Scientist: Which surface does this nanobody cover on its target, a staphylococcal transcriptional regulator of the SarA/Rot family?

The target sequence is MNHTEKKIISELKKRHNLKLNDILFLHHLKTTDSRRISLHKVKQSIDFSLMEIHKSLTALTENGIIGKERSTEDERKVFITITDEQEEKMTEVLENFKILIKDTIQS

The starting nanobody is QVQLVESGGGLVQAGGSLRLSCAASGRIYDSDLVGWFRQAPGKEREFVAVVLRPDLFIDYAHSVKGRFTISRDNAKNTVYLQMNSLKPEDTAVYYCAVLPLGPGSDGRWYWGQGTQVTVSS

Backbone model:
Amino acid sequence: MNHTEKKIISELKKRHNLKLNDILFLHHLKTTDSRRISLHKVKQSIDFSLMEIHKSLTALTENGIIGKERSTEDERKVFITITDEQEEKMTEVLENFKILIKDTIQS
Amino acid sequence: QVQLVESGGGLVQAGGSLRLSCAASGRIYDSDLVGWFRQAPGKEREFVAVVLRPDLFIDYAHSVKGRFTISRDNAKNTVYLQMNSLKPEDTAVYYCAVLPLGPGSDGRWYWGQGTQVTVSS
């Protein structure tokens, strides 16, 4: 009956090397509808601790799903960057997550 | 560990409405998957509704789509199921379920004791 929850977690890790918080973070970025997103503004708007933000930013960057850059004029300014290819990958990851939930719950 | 207690069940005539509540003993986070399942006599437990965040993922069994609405109030640690246009085939024990997936979670589904819903024709 309840091995379904382990399936969700293991499939996220297996297919994307991501945790659920990373999916929630990615969703937050997608809702901004922007390809260059101020990390400062993300910190003000997302309901994550600074540690959780760091972990998800690192995981998504290391998996190549998003990019990160610092302003050359002010290194305190960090931006999350999203190319066309990364936007497609973000969409794919989110859609695969929704399908995974449906398959796990309804099976 | 999260303990869940359902309430709001009862006897209602076909076409009527009920609102089920599910009180959690611990905090429910945005990263937690919450849902409702039901089990009619002699049948297997079946999925009714699930939500993670309404703008990310919300889904219903085909048989209840358009009639039932799941919602959550994280500030009150409560999950709701609004059931409208009830039919006799909705008669079942309804179970609240939470899958904590946030930091420090053990990845296990937690189930309530269930609340009886009986819809008379």

Colleague: A mostly helical face, with hydrophobic side chains among charged and polar ones. All structures and binding effects here are inferred by computation, not observed. Numbering is sequential along each chain, with no antibody scheme. Each trial is compared with the reference, the best-ranked design up to that point.

Scientist: What does the binder substitution p.Leu52Val do in CDR2?

Colleague: It underperforms in silico. Leu52 rests against target Phe97, whereas the valine variant cannot be placed reliably on the target. The shorter side chain may not reach that ring.

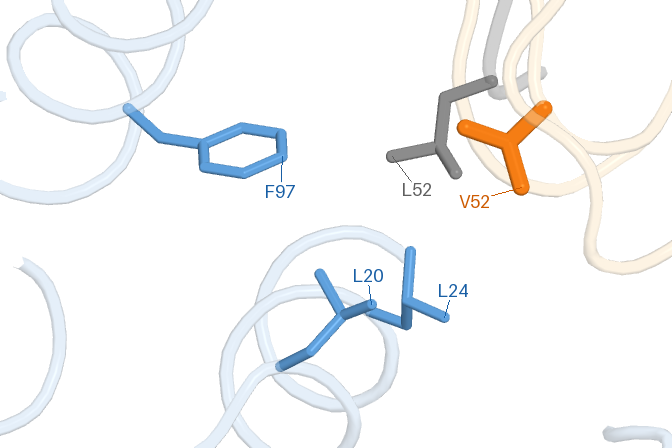
The p.Leu52Val substitution near target Leu20, Leu24 and Phe97, with the old side chain gray, the new one orange and target residues blue. Here and below, any dashes link polar atoms that lie close in one sampled model; only those that persist from model to model count as bonds in the text.

Scientist: And p.Arg53Gly next door?

Colleague: That ranks better and becomes the reference. Arg53 only grazes target Leu24, and glycine makes no lasting contact. Elsewhere, binder Arg27 gains a salt bridge to target Asp47, and binder Phe37 and Leu99 meet target Met1 and Thr4, respectively, though binder Leu101 leaves target Ile9. Removing a bulky, little-used side chain may let the nanobody settle differently.

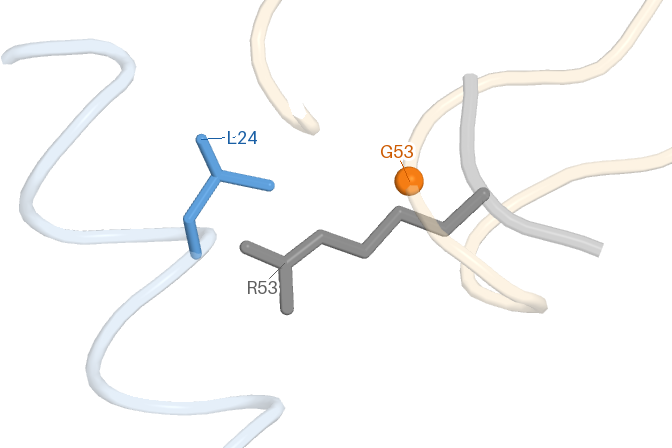
The p.Arg53Gly substitution beside target Leu24.

Scientist: What about p.Ser31Tyr in CDR1 together with p.Leu52Ile?

Colleague: The pair is far less likely to bind, by the model. Ser31 brushes target Leu20, Asn21 and Leu24, while tyrosine lies against both leucines. Ile52 keeps the leucine's contacts with target Phe97 and Ile101. These contacts don't explain the drop, and neither substitution can be singled out.

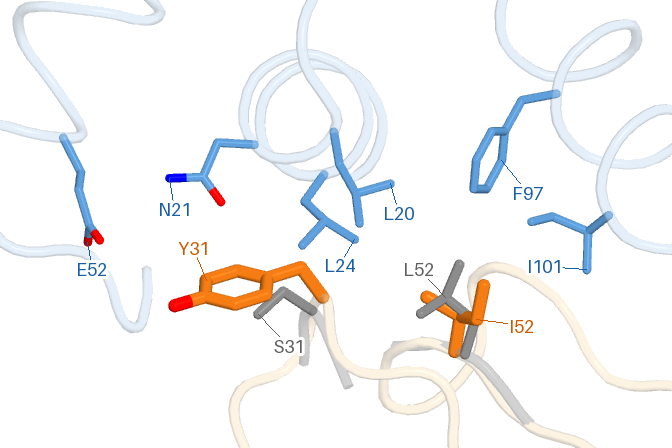
The p.Ser31Tyr and p.Leu52Ile substitutions with target Leu20, Asn21, Leu24, Glu52, Phe97 and Ile101.

Scientist: Suppose p.Leu52Ile is paired with p.Leu101Lys in CDR3?

Colleague: It ranks far worse. In the reference, Leu52 meets target Phe97 and Ile101, and binder Leu101 meets target Glu5 and Leu20. The variant has no dependable docking. Lysine could in principle pair with the glutamate, but it would bring charge beside a leucine. Isoleucine's different branching could also be responsible.

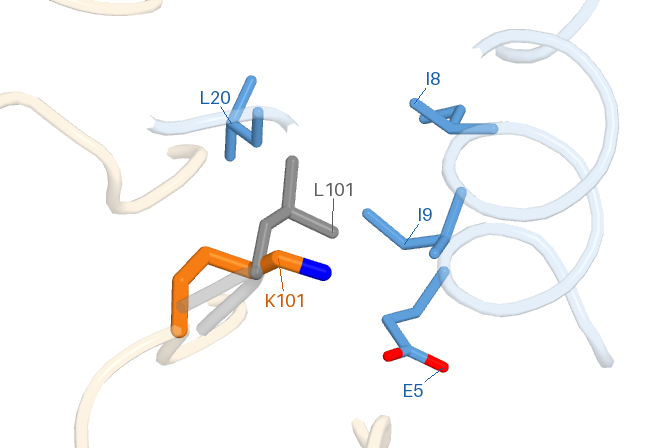
The p.Leu101Lys substitution laid onto the earlier design's pose, with target Glu5, Ile8, Ile9 and Leu20.

Scientist: How do p.Leu33Ile in CDR1 and p.Leu56Glu in CDR2 fare?

Colleague: Together they underperform badly in silico. Leu33 sits against target Ile105, and Leu56 against target His27 and Phe97. With both replaced, the binder's position becomes uncertain. Burying a carboxylate beside an aromatic ring is plausibly costly, but the reshaped side chain at 33 may matter too.

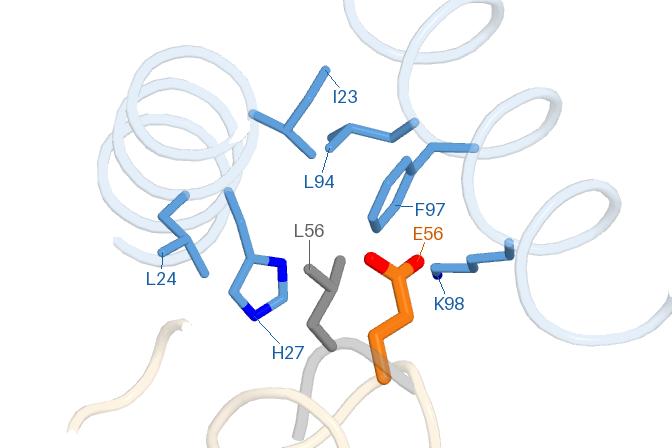
The p.Leu56Glu substitution laid onto the earlier design's pose, with target Ile23, Leu24, His27, Leu94, Phe97 and Lys98.

Scientist: What happens with p.Asp30Glu in CDR1?

Colleague: It ranks worse. Asp30 lightly touches target Leu24, while the longer glutamate comes near target Asp47, and binder Phe37 loses target Met1. Repulsion between the acids is a possible cause, although Asp30 also lies near Asp47 in the starting design.

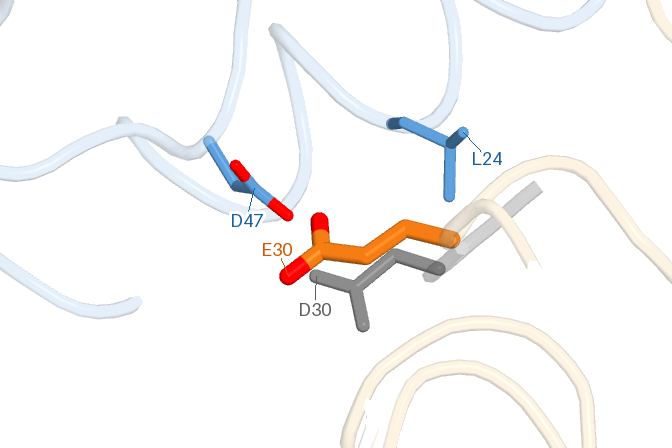
The p.Asp30Glu substitution with target Leu24 and Asp47.

Scientist: And p.Asp59Asn in CDR2 with p.Leu99Glu in CDR3?

Colleague: By the model, binding becomes much less likely. Asp59 hydrogen-bonds to target Gln106, whereas asparagine only skims that residue and target Lys102. Leu99 contacts target Thr4 and Glu5, but glutamate keeps only Thr4. The lost hydrogen bond and the new acid near Glu5 could each contribute.

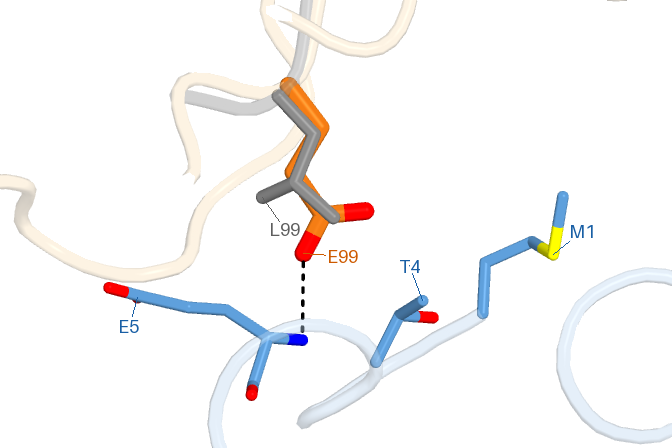
The p.Leu99Glu substitution with target Met1, Thr4 and Glu5.

Scientist: What about p.Ile58Thr in CDR2 with p.Pro103Asp in CDR3?

Colleague: The ranking is about level, so the reference stays. Neither isoleucine nor threonine at 58 engages the target consistently. Pro103 grazes target Asn21, and aspartate finds no regular partner here. Little changes at the interface, which fits the result.

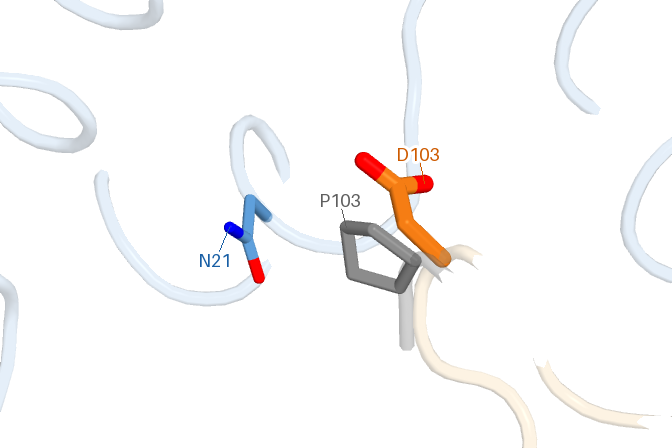
The p.Pro103Asp substitution near target Asn21.

Scientist: What does p.Phe57Tyr do in CDR2?

Colleague: It outperforms the reference in silico and is carried forward. Both rings lie against target Lys98, Ile101 and Lys102, so the contacts alone don't explain the gain. Tyrosine may suit this mixed surface because its ring covers the isoleucine and the lysines' hydrocarbon stems while its hydroxyl tolerates polar surroundings.

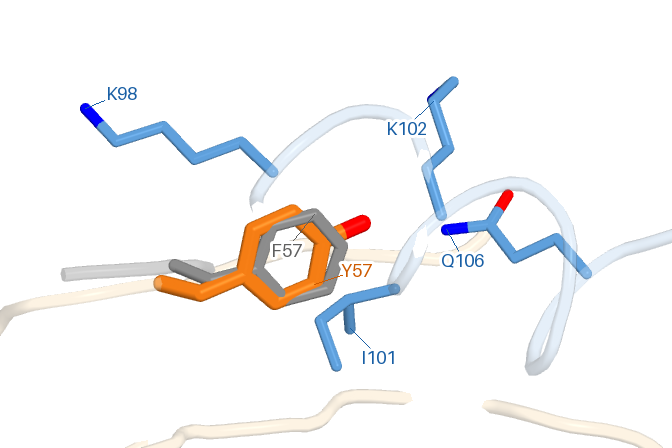
The p.Phe57Tyr substitution with target Lys98, Ile101, Lys102 and Gln106.

Scientist: Back at binder position 53, how does p.Gly53Val do?

Colleague: It ranks worse. Glycine just brushes target Leu24 in this reference, and valine adds only a glancing touch on target His27. Binder Tyr57 gains a hydrogen bond to the backbone of target Lys102, yet the design still falls behind. The loop may need glycine's small size or backbone freedom.

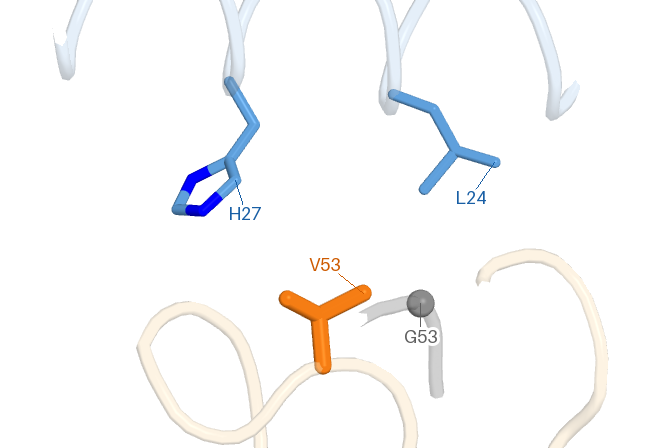
The p.Gly53Val substitution with target Leu24 and His27.

Scientist: And p.Val34Met in CDR1 combined with p.Pro103Asp?

Colleague: This pair is more likely to bind, by the model, and both enter the reference. Position 34 has no persistent target contact with either side chain. Pro103 has none either, but Asp103 now forms a salt bridge with target Lys19. Binder Arg27 loses its bridge to target Asp47, and binder Phe47 leaves target Gln106. The new charge pair is a plausible benefit, though this trial cannot separate it from an indirect effect of methionine.

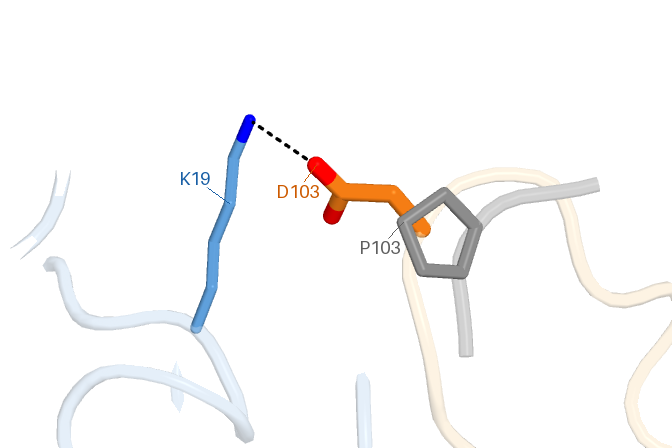
The p.Pro103Asp substitution beside target Lys19.

Scientist: How does p.Gly53Met compare?

Colleague: It underperforms in silico. Where glycine skims target Leu24, methionine presses against both Leu24 and His27. The Arg27 bridge and Phe47 contact just lost return, and binder Tyr57 bonds to the target backbone at Lys102. However, binder Asp30, Ser31 and Leu56 lose target Leu24, Leu20 and Ile23, respectively. Filling this space seems to displace neighbouring residues. Arginine, valine and methionine all trail glycine here.

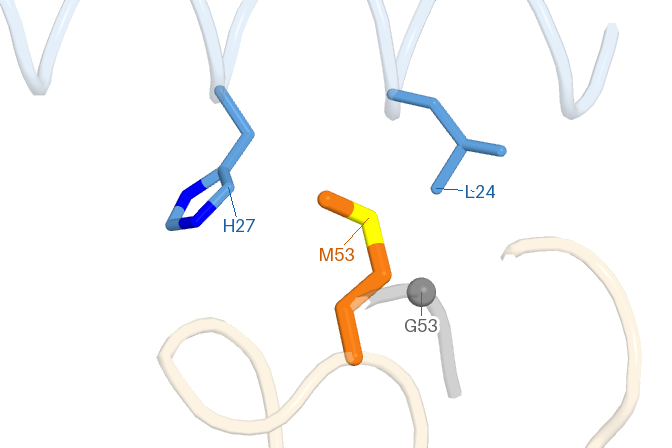
The p.Gly53Met substitution with target Leu24 and His27.

Scientist: What comes of p.Asp103Asn?

Colleague: A worse ranking. Asparagine is similar in size but neutral, and the salt bridge to target Lys19 disappears with nothing in its place. Binder Leu99 also loses target Glu5. This suggests that the negative charge matters at 103.

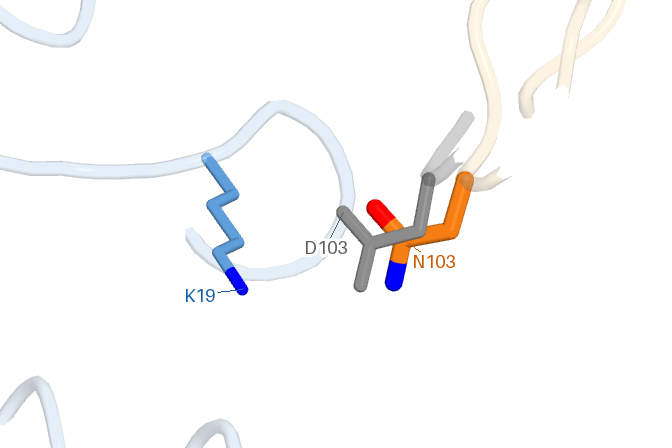
The p.Asp103Asn substitution near target Lys19.

Scientist: And p.Tyr57Leu?

Colleague: The model makes it less likely to bind. Leucine keeps target Ile101 and Lys102 but gives up Lys98. Binder Asp59 still touches Lys102 without its salt bridge, binder Asp103 loses target Lys19, and binder Ser31 loses target Leu20. A restored bridge from binder Arg27 to target Asp47 and a hydrogen bond from binder Trp109 to target Thr4 don't compensate. A broad ring probably spans this helix surface better.

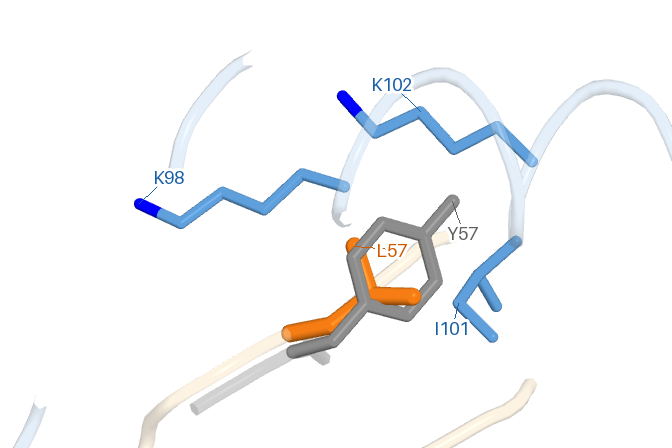
The p.Tyr57Leu substitution with target Lys98, Ile101 and Lys102.

Scientist: What does p.Leu33Asn do?

Colleague: It underperforms by a wide margin in silico. Leucine sits firmly against target Ile105, which asparagine hardly reaches. Binder Phe47 shifts from Ile105 to target Gln106, binder Tyr57 hydrogen-bonds to Gln106, and the bridge from binder Asp103 to target Lys19 goes. A polar amide probably disrupts the hydrophobic cluster around Ile105.

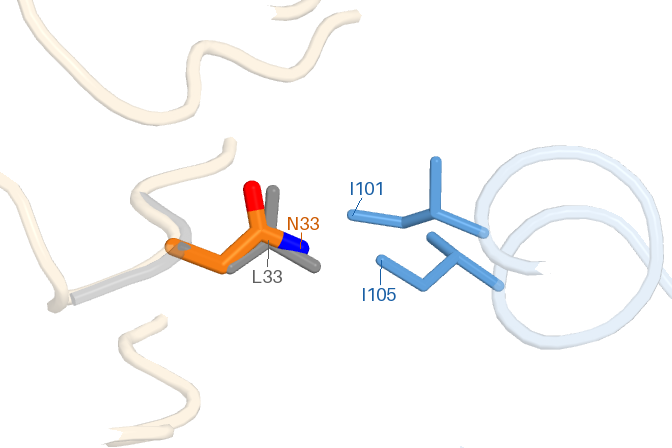
The p.Leu33Asn substitution with target Ile101 and Ile105.

Scientist: How about p.Ser31Asn?

Colleague: That ranks worse. Asparagine keeps serine's contact with target Leu20 and adds a hydrogen bond to target Asn21, while binder Phe47 gains target Gln106. The contacts leave the decline unexplained. A small residue may simply fit better, which would agree with the tyrosine result, though that came with another substitution.

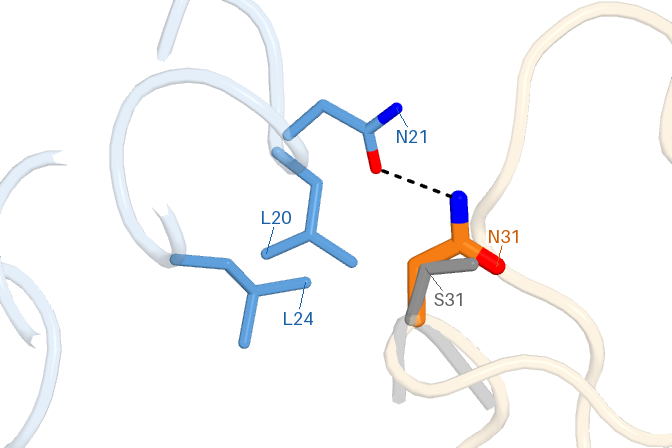
The p.Ser31Asn substitution with target Leu20, Asn21 and Leu24.

Scientist: What if p.Asp103Pro restores the original residue?

Colleague: Predicted binding becomes less likely. Proline cannot make the salt bridge to target Lys19 and finds no other stable partner. Binder Ser31 and Leu101 lose target Leu20 and Ile8, respectively, while binder Phe37 gains target Met1. Since Met34 remains, this isolates a benefit from Asp103 in this background, although its earlier pairing with Thr58 shows no gain.

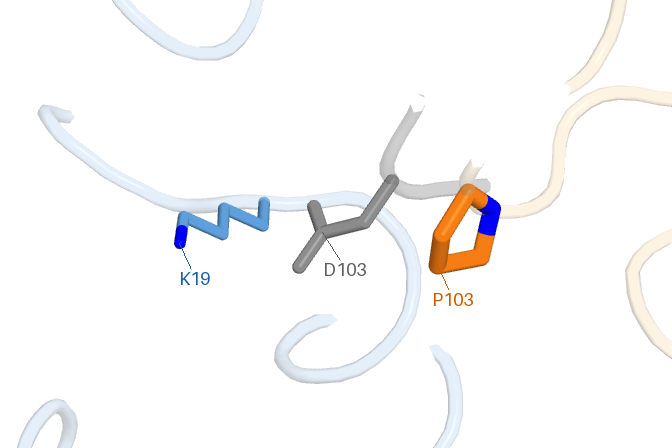
The p.Asp103Pro substitution near target Lys19.

Scientist: And p.Leu52Val together with p.Tyr57Pro?

Colleague: The combination ranks far worse. Leu52 contacts target Leu20 and Phe97, and Tyr57 covers target Lys98, Ile101 and Lys102, but the variant yields no trustworthy arrangement of the complex. Valine shortens one side chain, while proline removes the aromatic ring and constrains the backbone. Both could weaken the modelled fit.

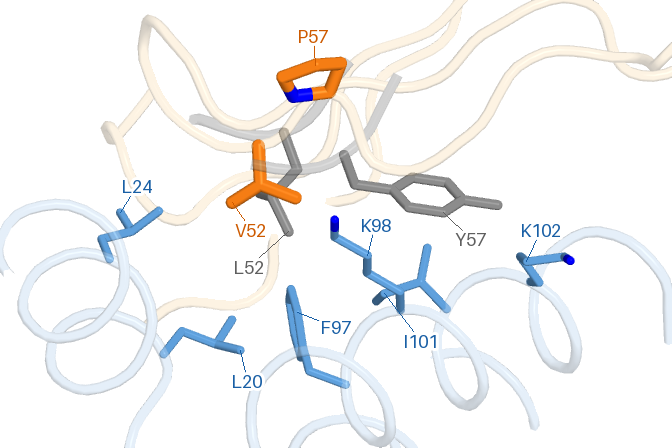
The p.Leu52Val and p.Tyr57Pro substitutions with target Leu20, Leu24, Phe97, Lys98, Ile101 and Lys102.

Scientist: Which design comes out best overall?

Colleague: The one carrying p.Val34Met, p.Arg53Gly, p.Phe57Tyr and p.Pro103Asp. It ranks far better than the start, and its predicted interface is moderately confident.

Its sequence is QVQLVESGGGLVQAGGSLRLSCAASGRIYDSDLMGWFRQAPGKEREFVAVVLGPDLYIDYAHSVKGRFTISRDNAKNTVYLQMNSLKPEDTAVYYCAVLPLGDGSDGRWYWGQGTQVTVSS

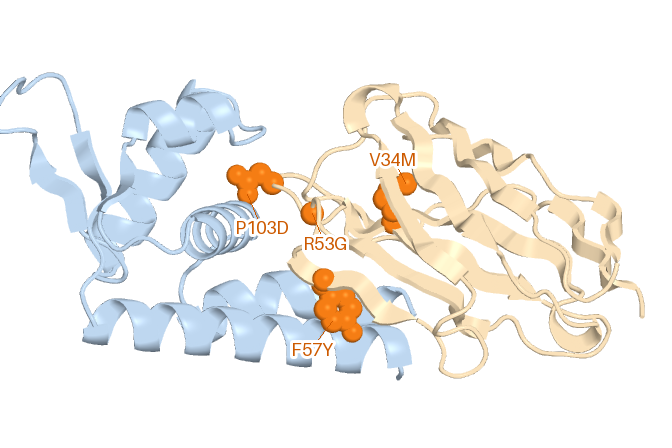
The whole final complex, with the target pale blue, the binder pale orange and side chains that differ from the start as orange spheres.

Scientist: So what does this target want from a binder?

Colleague: The predictions favor a hydrophobic centre. Binder Leu33, Phe47 and Val50 gather around target Ile105. Binder Leu52 meets target Leu20 and Phe97, binder Leu56 covers target Ile23, Leu24, His27 and Phe97, and binder Leu101 meets target Ile8 and Leu20. Among these, single substitutions support leucine at 33 and 52, while the evidence for 56 and 101 comes only from pairs.

Around that centre, they favor tyrosine at binder position 57 across target Lys98, Ile101 and Lys102, and aspartate at 103 opposite target Lys19. Binder Asp59 also pairs with target Lys102, and binder Asp55 hydrogen-bonds to target His27. Binder positions 53 and 31 do best with glycine and serine.

The changes to avoid are shorter or polar replacements for the central leucines, added bulk at 53 or 31, and a longer acid near target Asp47. Acid beside target Glu5 is suspect too. An extra contact or hydrogen bond does not by itself improve predicted binding, especially when neighbouring contacts are lost.